Designing a minibinder against the flagellar assembly factor FliW

A phenylalanine stands in a loop of FliW, next to a proline and a few residues from a tyrosine, facing the second helix of a 71-residue minibinder. The target is FliW from an unclassified Clostridium, and its sequence here may represent one domain of the protein.

Target sequence: MKFKTEINGVIDFDEKDVIVFKHGLPGFENLNKFVLMELDEYSPFKILHSIEDKNVGMVTISPFHVMGDYEIDLSNNVIEELNIDNAEDVLVLSTVTLNNQVSKFTTNLRAPIIVNLKNNLGYQIILDEEKYSIKHSLNKE

Starting binder sequence: MSEKKFYYDENGGFFNTADPELREEYKEANRRSVMFHVEDDDDLTIEEKIALAKRLLKIAADLIDGGDDDQ

Predicted complex (target, then binder):
């Protein structure tokens, strides 16, 4: 299947690789179907791109790549909503905000996107813990 | 009685918080993560924003991934 994006060209994907957010994402509630683009030139960043809106490609990075001791406890409601059986099947992504200075890029560690890789169901959780920042710097300077 | 619950807002948004200000903050954070959105740019056209975003992301990727990549 193919989907033309505004910024990242044509995505060539299989229907089984589509990540489904049953309720959309905060701010994009009408967008339910995404694919994760892993372009070598942008590694370790990944683009979570809508296949319903050519303009909505969200920049993401693993929060574990940014903060080695990052951890989350998934509530039973989230585990049940995503039908999670094993922690090893869970992908965790944090959104990234670009700045015209690379040293000012930030990532939202307080609202990770959780994907169950066995069924490709996704949900963005909002952590109550004030330990993690919505604007965590990717560059400590 | 302090179990976490799921909530809906008026637009069908689905959250694990009832705080409307926090909900708006997370909506805005997601909007700011769209690739052609670049903070602190001024008066750029869409084409300029796209070109800038690609360049910035490539530079950031090289800095994070490579560290040792001398040319």
């Amino acid at each position: 299947m193919k989907f033309k994006t505004e910024i990242n060209g044509v995505i060539d994907f299989d229907e089984k690789d589509v990540i489904v957010f049953k309720h959309g994402l905060p701010g994009f509630e009408n967008l339910n179907k995404f694919v994760l683009m892993e372009l070598d030139e942008y590694s370790p960043f990944k683009i979570l791109h809508s296949i319903e809106d050519k303009n909505v490609g969200m920049v993401t990075i693993s929060p574990f790549h940014v903060m080695g001791d990052y951890e989350i406890d998934l509530s039973n409601n989230v585990i049940e909503e995503l039908n999670i059986d094993n922690a090893e099947d869970v992908l965790v992504l944090s959104t990234v905000t670009l700045n015209n200075q690379v040293s000012k890029f930030t990532t939202n560690l307080r609202a990770p996107i959780i994907v169950n890789l066995k069924n490709n169901l996704g949900y963005q959780i909002i952590l109550d813990e004030e330990k993690y920042s919505i604007k965590h710097s990717l560059n400590k300077e | 009685m302090s179990e976490k619950k799921f909530y809906y807002d008026e637009n069908g948004g689905f959250f694990n918080t009832a705080d409307p200000e926090l909900r708006e903050e997370y909506k805005e954070a997601n909007r700011r993560s769209v690739m052609f959105h670049v903070e602190d740019d001024d008066d750029l056209t869409i084409e300029e924003k796209i070109a800038l975003a690609k360049r910035l992301l490539k530079i950031a990727a090289d800095l994070i991934d490579g560290g040792d990549d001398d040319q």

The binder meets the target through two short strands, two helices and the adjoining loops. All structures and effects described here are predictions from a model, and none has been checked by experiment. Each variant is compared with the parent, meaning the best design so far. Residues belong to the binder unless marked as the target's.

1. The E25→M, A61→S variant is predicted to engage the target about as strongly as the parent does. In helix 1, methionine lies against target I134 just as glutamate did. In helix 2, serine gives up alanine's contact with target F45, the loop phenylalanine, but hydrogen-bonds to the backbone of target E41 and S43. The gain and loss may cancel, and the parent is retained.

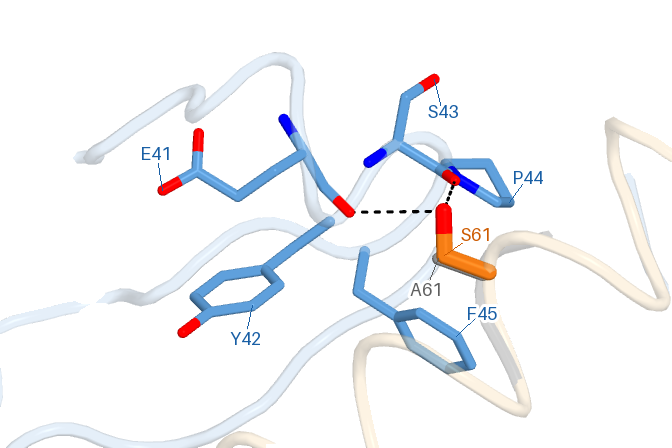
A61→S, with the old side chain in gray, the new one in orange, and target residues including E41, S43 and F45 in blue. Each close-up shows one of several predicted models, with close polar atoms joined by dashes; some don't hold up in repeat predictions, and the text doesn't count them.

2. Consider A53→L with L57→N, which is expected to worsen binding. In the parent's helix 2, A53 only grazes target I7 and L98, while L57 nestles among target Y42, F45 and V59. The variant cannot be placed reliably, so its contacts are unknown. Crowding at position 53 or a polar amide in a nonpolar patch could be responsible. Neither substitution is kept.

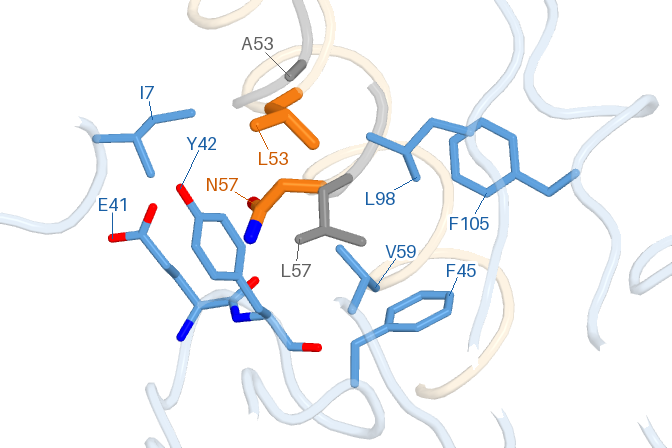
L57→N and A53→L, with the variant laid onto the parent's pose beside target I7, Y42, F45, V59 and L98.

3. Predicted binding strength for the Y26→I, D40→E variant seems higher than for the parent. In helix 1, isoleucine loses tyrosine's hydrogen bond to target R110 but adds target P26 to its nonpolar neighbors, target A111, I126 and I134. In the loop between the helices, the longer glutamate exchanges a hydrogen bond to target N99 for a salt bridge with target K104. Either change could supply the gain, and both are carried forward.

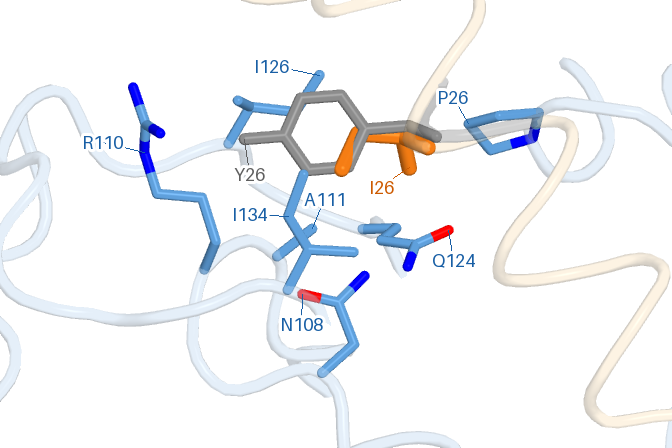
Y26→I among target P26, R110, A111, I126 and I134.

4. The F15→A, K27→E variant is modelled as engaging the target less strongly than the parent. In strand 2, alanine gains a backbone hydrogen bond with target Q124 but cannot reach target I126 as the ring did. In helix 1, glutamate still lies along target P26 and G27, yet brings negative charge near target E29. Lost packing and repulsion are both plausible causes, and the pair is dropped.

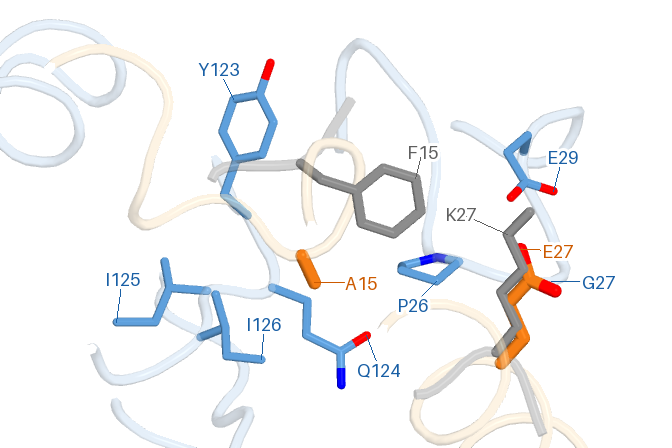
K27→E and F15→A near target P26, G27, E29, Q124 and I126.

5. Take I64→L with D65→N, which tends to leave computed binding alone. Both sit in helix 2. Leucine covers target P44 and F45 as isoleucine did. Asparagine hydrogen-bonds to the backbone of target S43, which aspartate only brushed. The new bond brings no evident net benefit in this combination, so the parent stands.

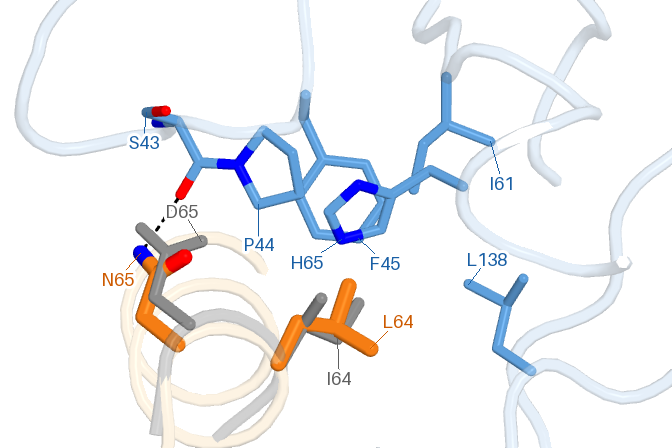
I64→L and D65→N beside target S43, P44 and F45.

6. Binding for the K4→I, D68→E variant is predicted to be weaker than for the parent. In the N-terminal loop, isoleucine stays against target S75 and makes a backbone hydrogen bond to target N77, but forfeits lysine's salt bridge with target D128. Nearby, F6, F14 and F15 also lose contacts. Position 68 in helix 2 has no lasting contact with either side chain, making position 4 the likelier cause. The variant is set aside.

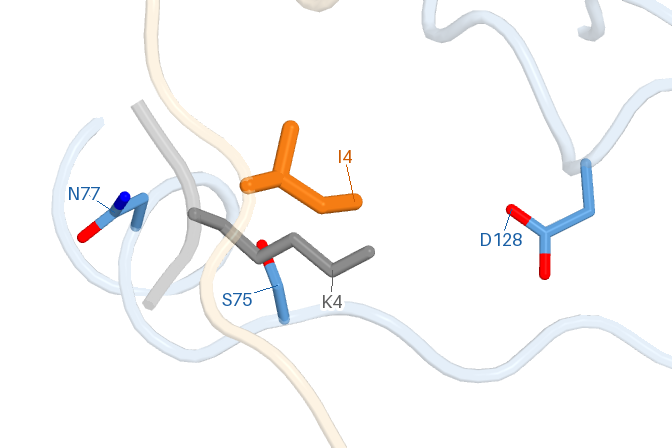
K4→I with target S75, N77 and D128.

7. The N11→D, D65→N variant is expected to engage the target more strongly than the parent. N65 again bonds to the backbone of target S43. Loop residue 11, previously in marginal contact with target E29, now places a like charge near it, while a similar unfavorable approach by D9 disappears. The contacts do not fully explain the gain, since the same N65 bond accompanied no improvement in variant 5. Both substitutions enter the parent.

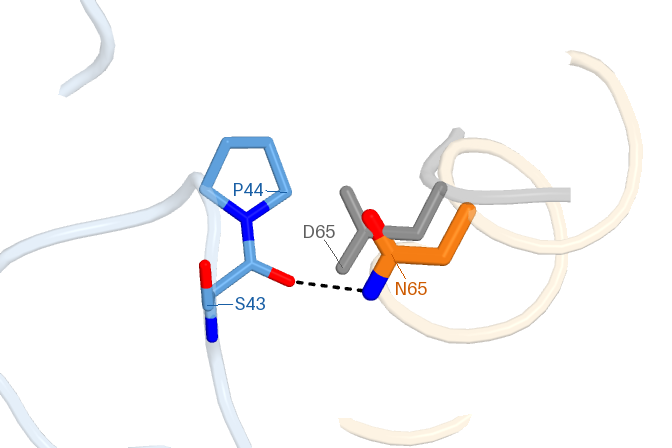
D65→N next to target S43 and P44.

8. Consider G13→H with D68→T, which tends to worsen modelled binding. In strand 2, histidine presses against target E29, which glycine scarcely reached, while position 68 remains unengaged. Y8 loses its contact with target H23, and F14 its backbone hydrogen bond to target Y123, suggesting that the added bulk displaces the strands. The parent is unchanged.

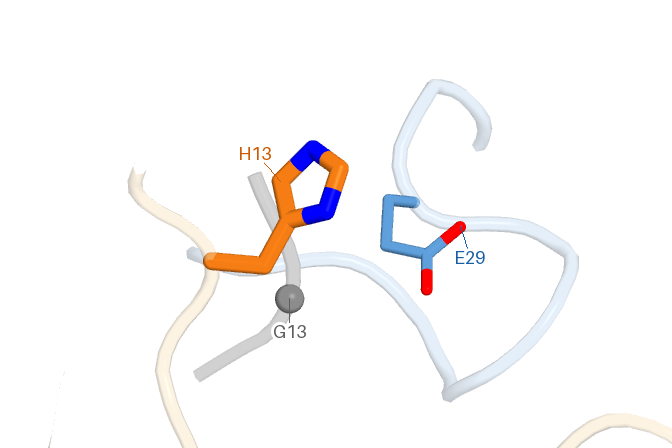
G13→H beside target E29.

9. Computed binding strength for the L57→I, A60→R variant seems lower than for the parent. Isoleucine keeps leucine's partners and adds target L98. Arginine keeps alanine's contacts with target F45 and F105 and extends to target V102 and L138, bonding to the latter's backbone. These added contacts do not explain the decline. A β-branched residue in helix 2, or a charge among nonpolar groups, may carry a cost. Neither is adopted.

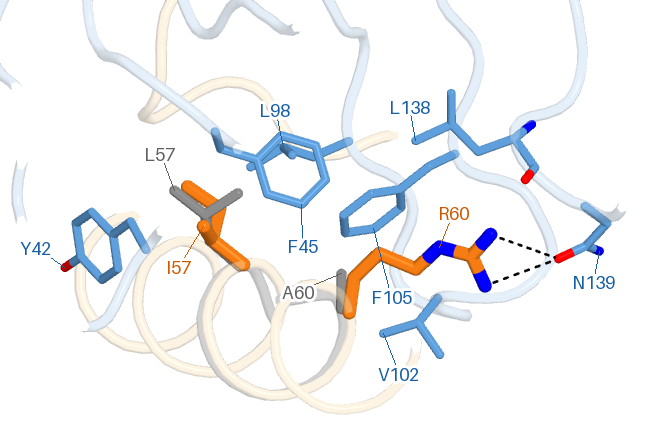
L57→I and A60→R among target Y42, F45, L98, V102, F105 and L138.

10. The F14→E, N16→D variant is predicted to hold the target less firmly than the parent does. In strand 2, F14 rests on target H23 and Y123, whereas glutamate finds no stable partner. In the following loop, N16 makes hydrogen bonds with target Y123 and I126, whereas aspartate merely touches the latter. This stretch appears to suit a ring and a neutral amide better than two acids, and the parent is kept.

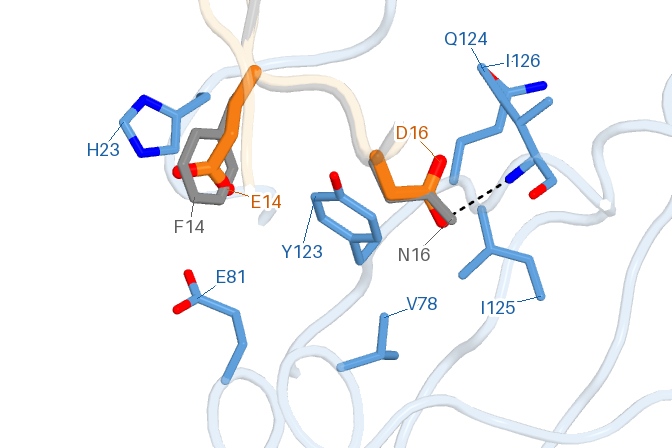
N16→D and F14→E near target H23, Y123, I125 and I126.

11. Take F6→L with F15→D, which is expected to weaken binding. In the N-terminal loop, leucine keeps target V78 and Y123 but loses the ring's reach to target N77 and E81. Aspartate at position 15 abandons target P26 and I126, a nonpolar surface ill suited to a charge. Together with variant 4, this suggests that F15 matters, although neither variant isolates it. Both substitutions are discarded.

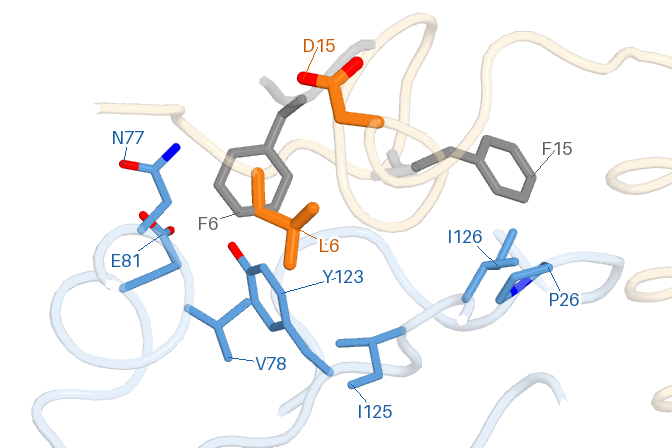
F6→L and F15→D with target P26, N77, V78, E81, Y123 and I126.

12. Modelled binding strength for the A29→S, D41→A variant seems higher than for the parent. In helix 1, A29 only skims the target, and serine's small hydroxyl adds a hydrogen bond to target N108. Loop residue 41 loses a faint contact with target N100, while E39 gains packing against target L98 and R32 a backbone hydrogen bond to target T97. The serine bond, a better seated loop, or both may help. This variant becomes the parent.

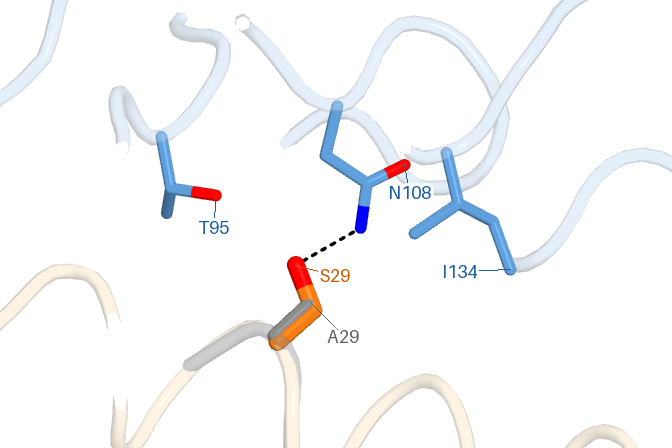
A29→S beside target T95, N108 and I134.

13. The I50→T, A61→S variant is computed to engage the target about as strongly as the parent. In helix 2, threonine preserves isoleucine's contact with target I7. S61 repeats the exchange seen in variant 1, leaving target F45 and bonding to the backbone of target E41 and S43. The trade again looks even, and neither substitution is carried forward.

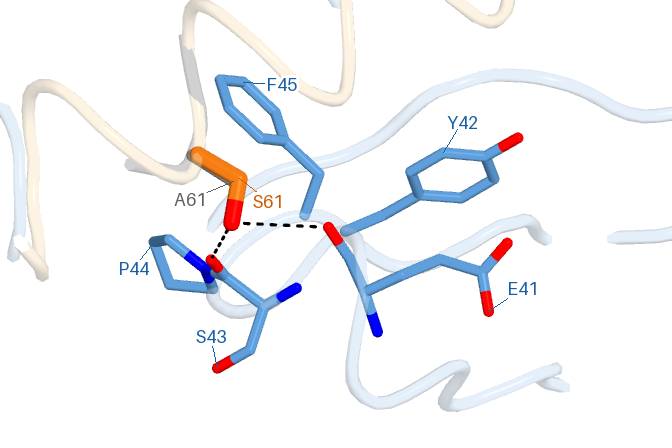
A61→S with target E41, Y42, S43 and F45.

14. Consider E25→Q with L57→R, which is predicted to worsen binding greatly. Glutamine maintains glutamate's contact with target I134. Arginine, however, leaves leucine's pocket of target Y42, F45, V59 and L98 and lies against target E41 instead. S33 also loses its backbone pairing with target V59. The likeliest reading is that the pocket cannot accommodate a charge and the binder shifts. The parent stays.

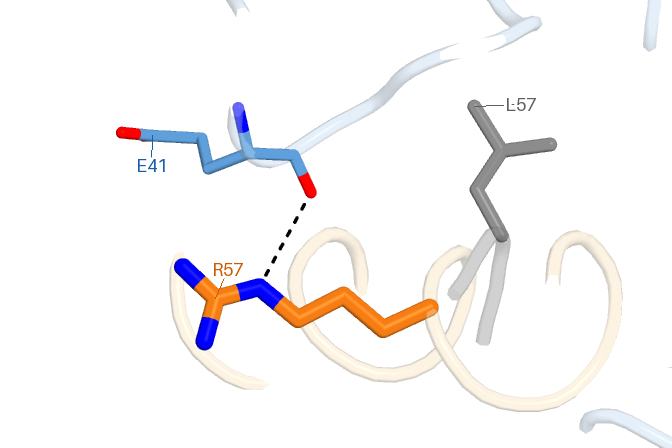
L57→R beside target E41, with the parent laid onto the variant's pose.

15. Predicted binding strength for the V38→S, A53→D variant seems far lower than for the parent. In the loop between the helices, valine fits against target L98, N99 and N100, while serine makes no persistent contact. Position 53 goes from grazing target L98 to grazing target I7, now carrying a charge beside that nonpolar residue. Added polarity at either site could unseat this region, and the pair is rejected.

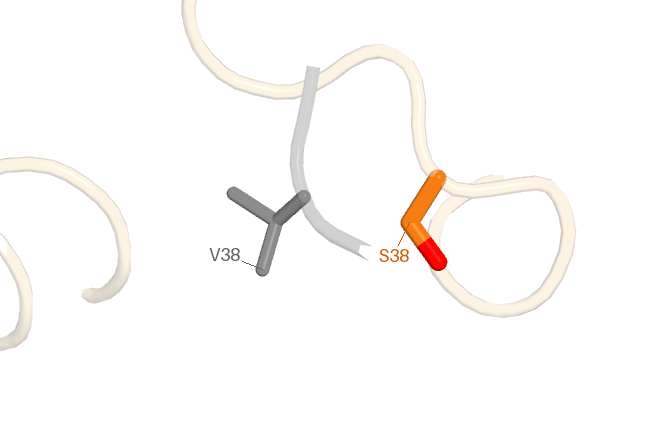
V38→S, with the parent laid onto the variant's pose and no target residue near enough to draw.

16. The Y8→R, L57→A variant is expected to engage the target far less strongly than the parent. In strand 1, arginine replaces tyrosine's packing against target H23 with a hydrogen bond. Alanine at position 57 still touches target Y42 but falls short of target F45, V59 and L98. An underfilled pocket is the probable cause, though R8 may contribute. Neither substitution is kept.

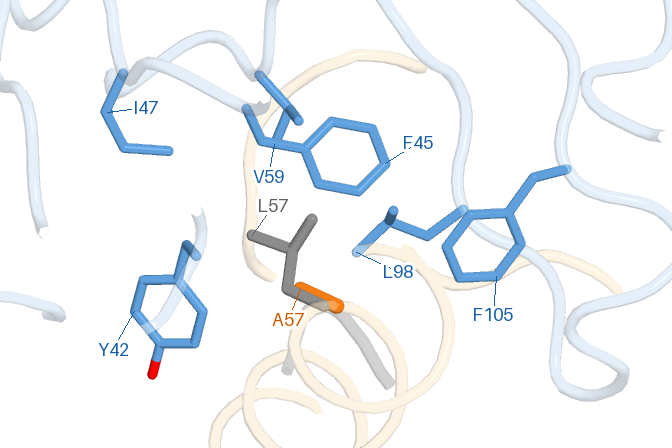
L57→A among target Y42, F45, V59 and L98.

The best design overall is variant 12, which carries N11→D, Y26→I, A29→S, D40→E, D41→A and D65→N. It is predicted to bind far better than the starting design, and its interface is modelled with confidence.

Final binder sequence: MSEKKFYYDEDGGFFNTADPELREEIKESNRRSVMFHVEEADDLTIEEKIALAKRLLKIAADLINGGDDDQ

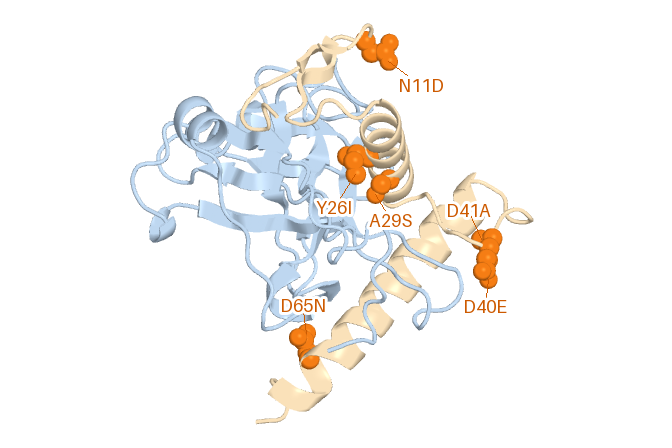
The final complex, with the target in pale blue, the binder in pale orange, and side chains that differ from the start as orange spheres.

The predictions favor leucine at position 57, in the pocket formed by target Y42, F45, V59 and L98. Variants with a smaller, polar, charged or β-branched residue there all fare worse. They also favor nonpolar V38 against target L98, aromatic F14 and F15 against target Y123 and I126 respectively, and a neutral amide at position 16. Because substitutions come in pairs, each individual preference is an inference.

Around these anchors, the favored designs have an aliphatic residue at position 26, a small hydroxyl at 29 for target N108, a long acid at 40 for target K104, and an amide at 65 for the backbone of target S43. Positions 25, 50, 61 and 64 appear to tolerate modest changes. The predictions argue against charges facing the target's nonpolar patches, against bulk at positions 13, 53 and 60, and against replacing the lysines at 4 and 27 with a nonpolar and an acidic residue, respectively.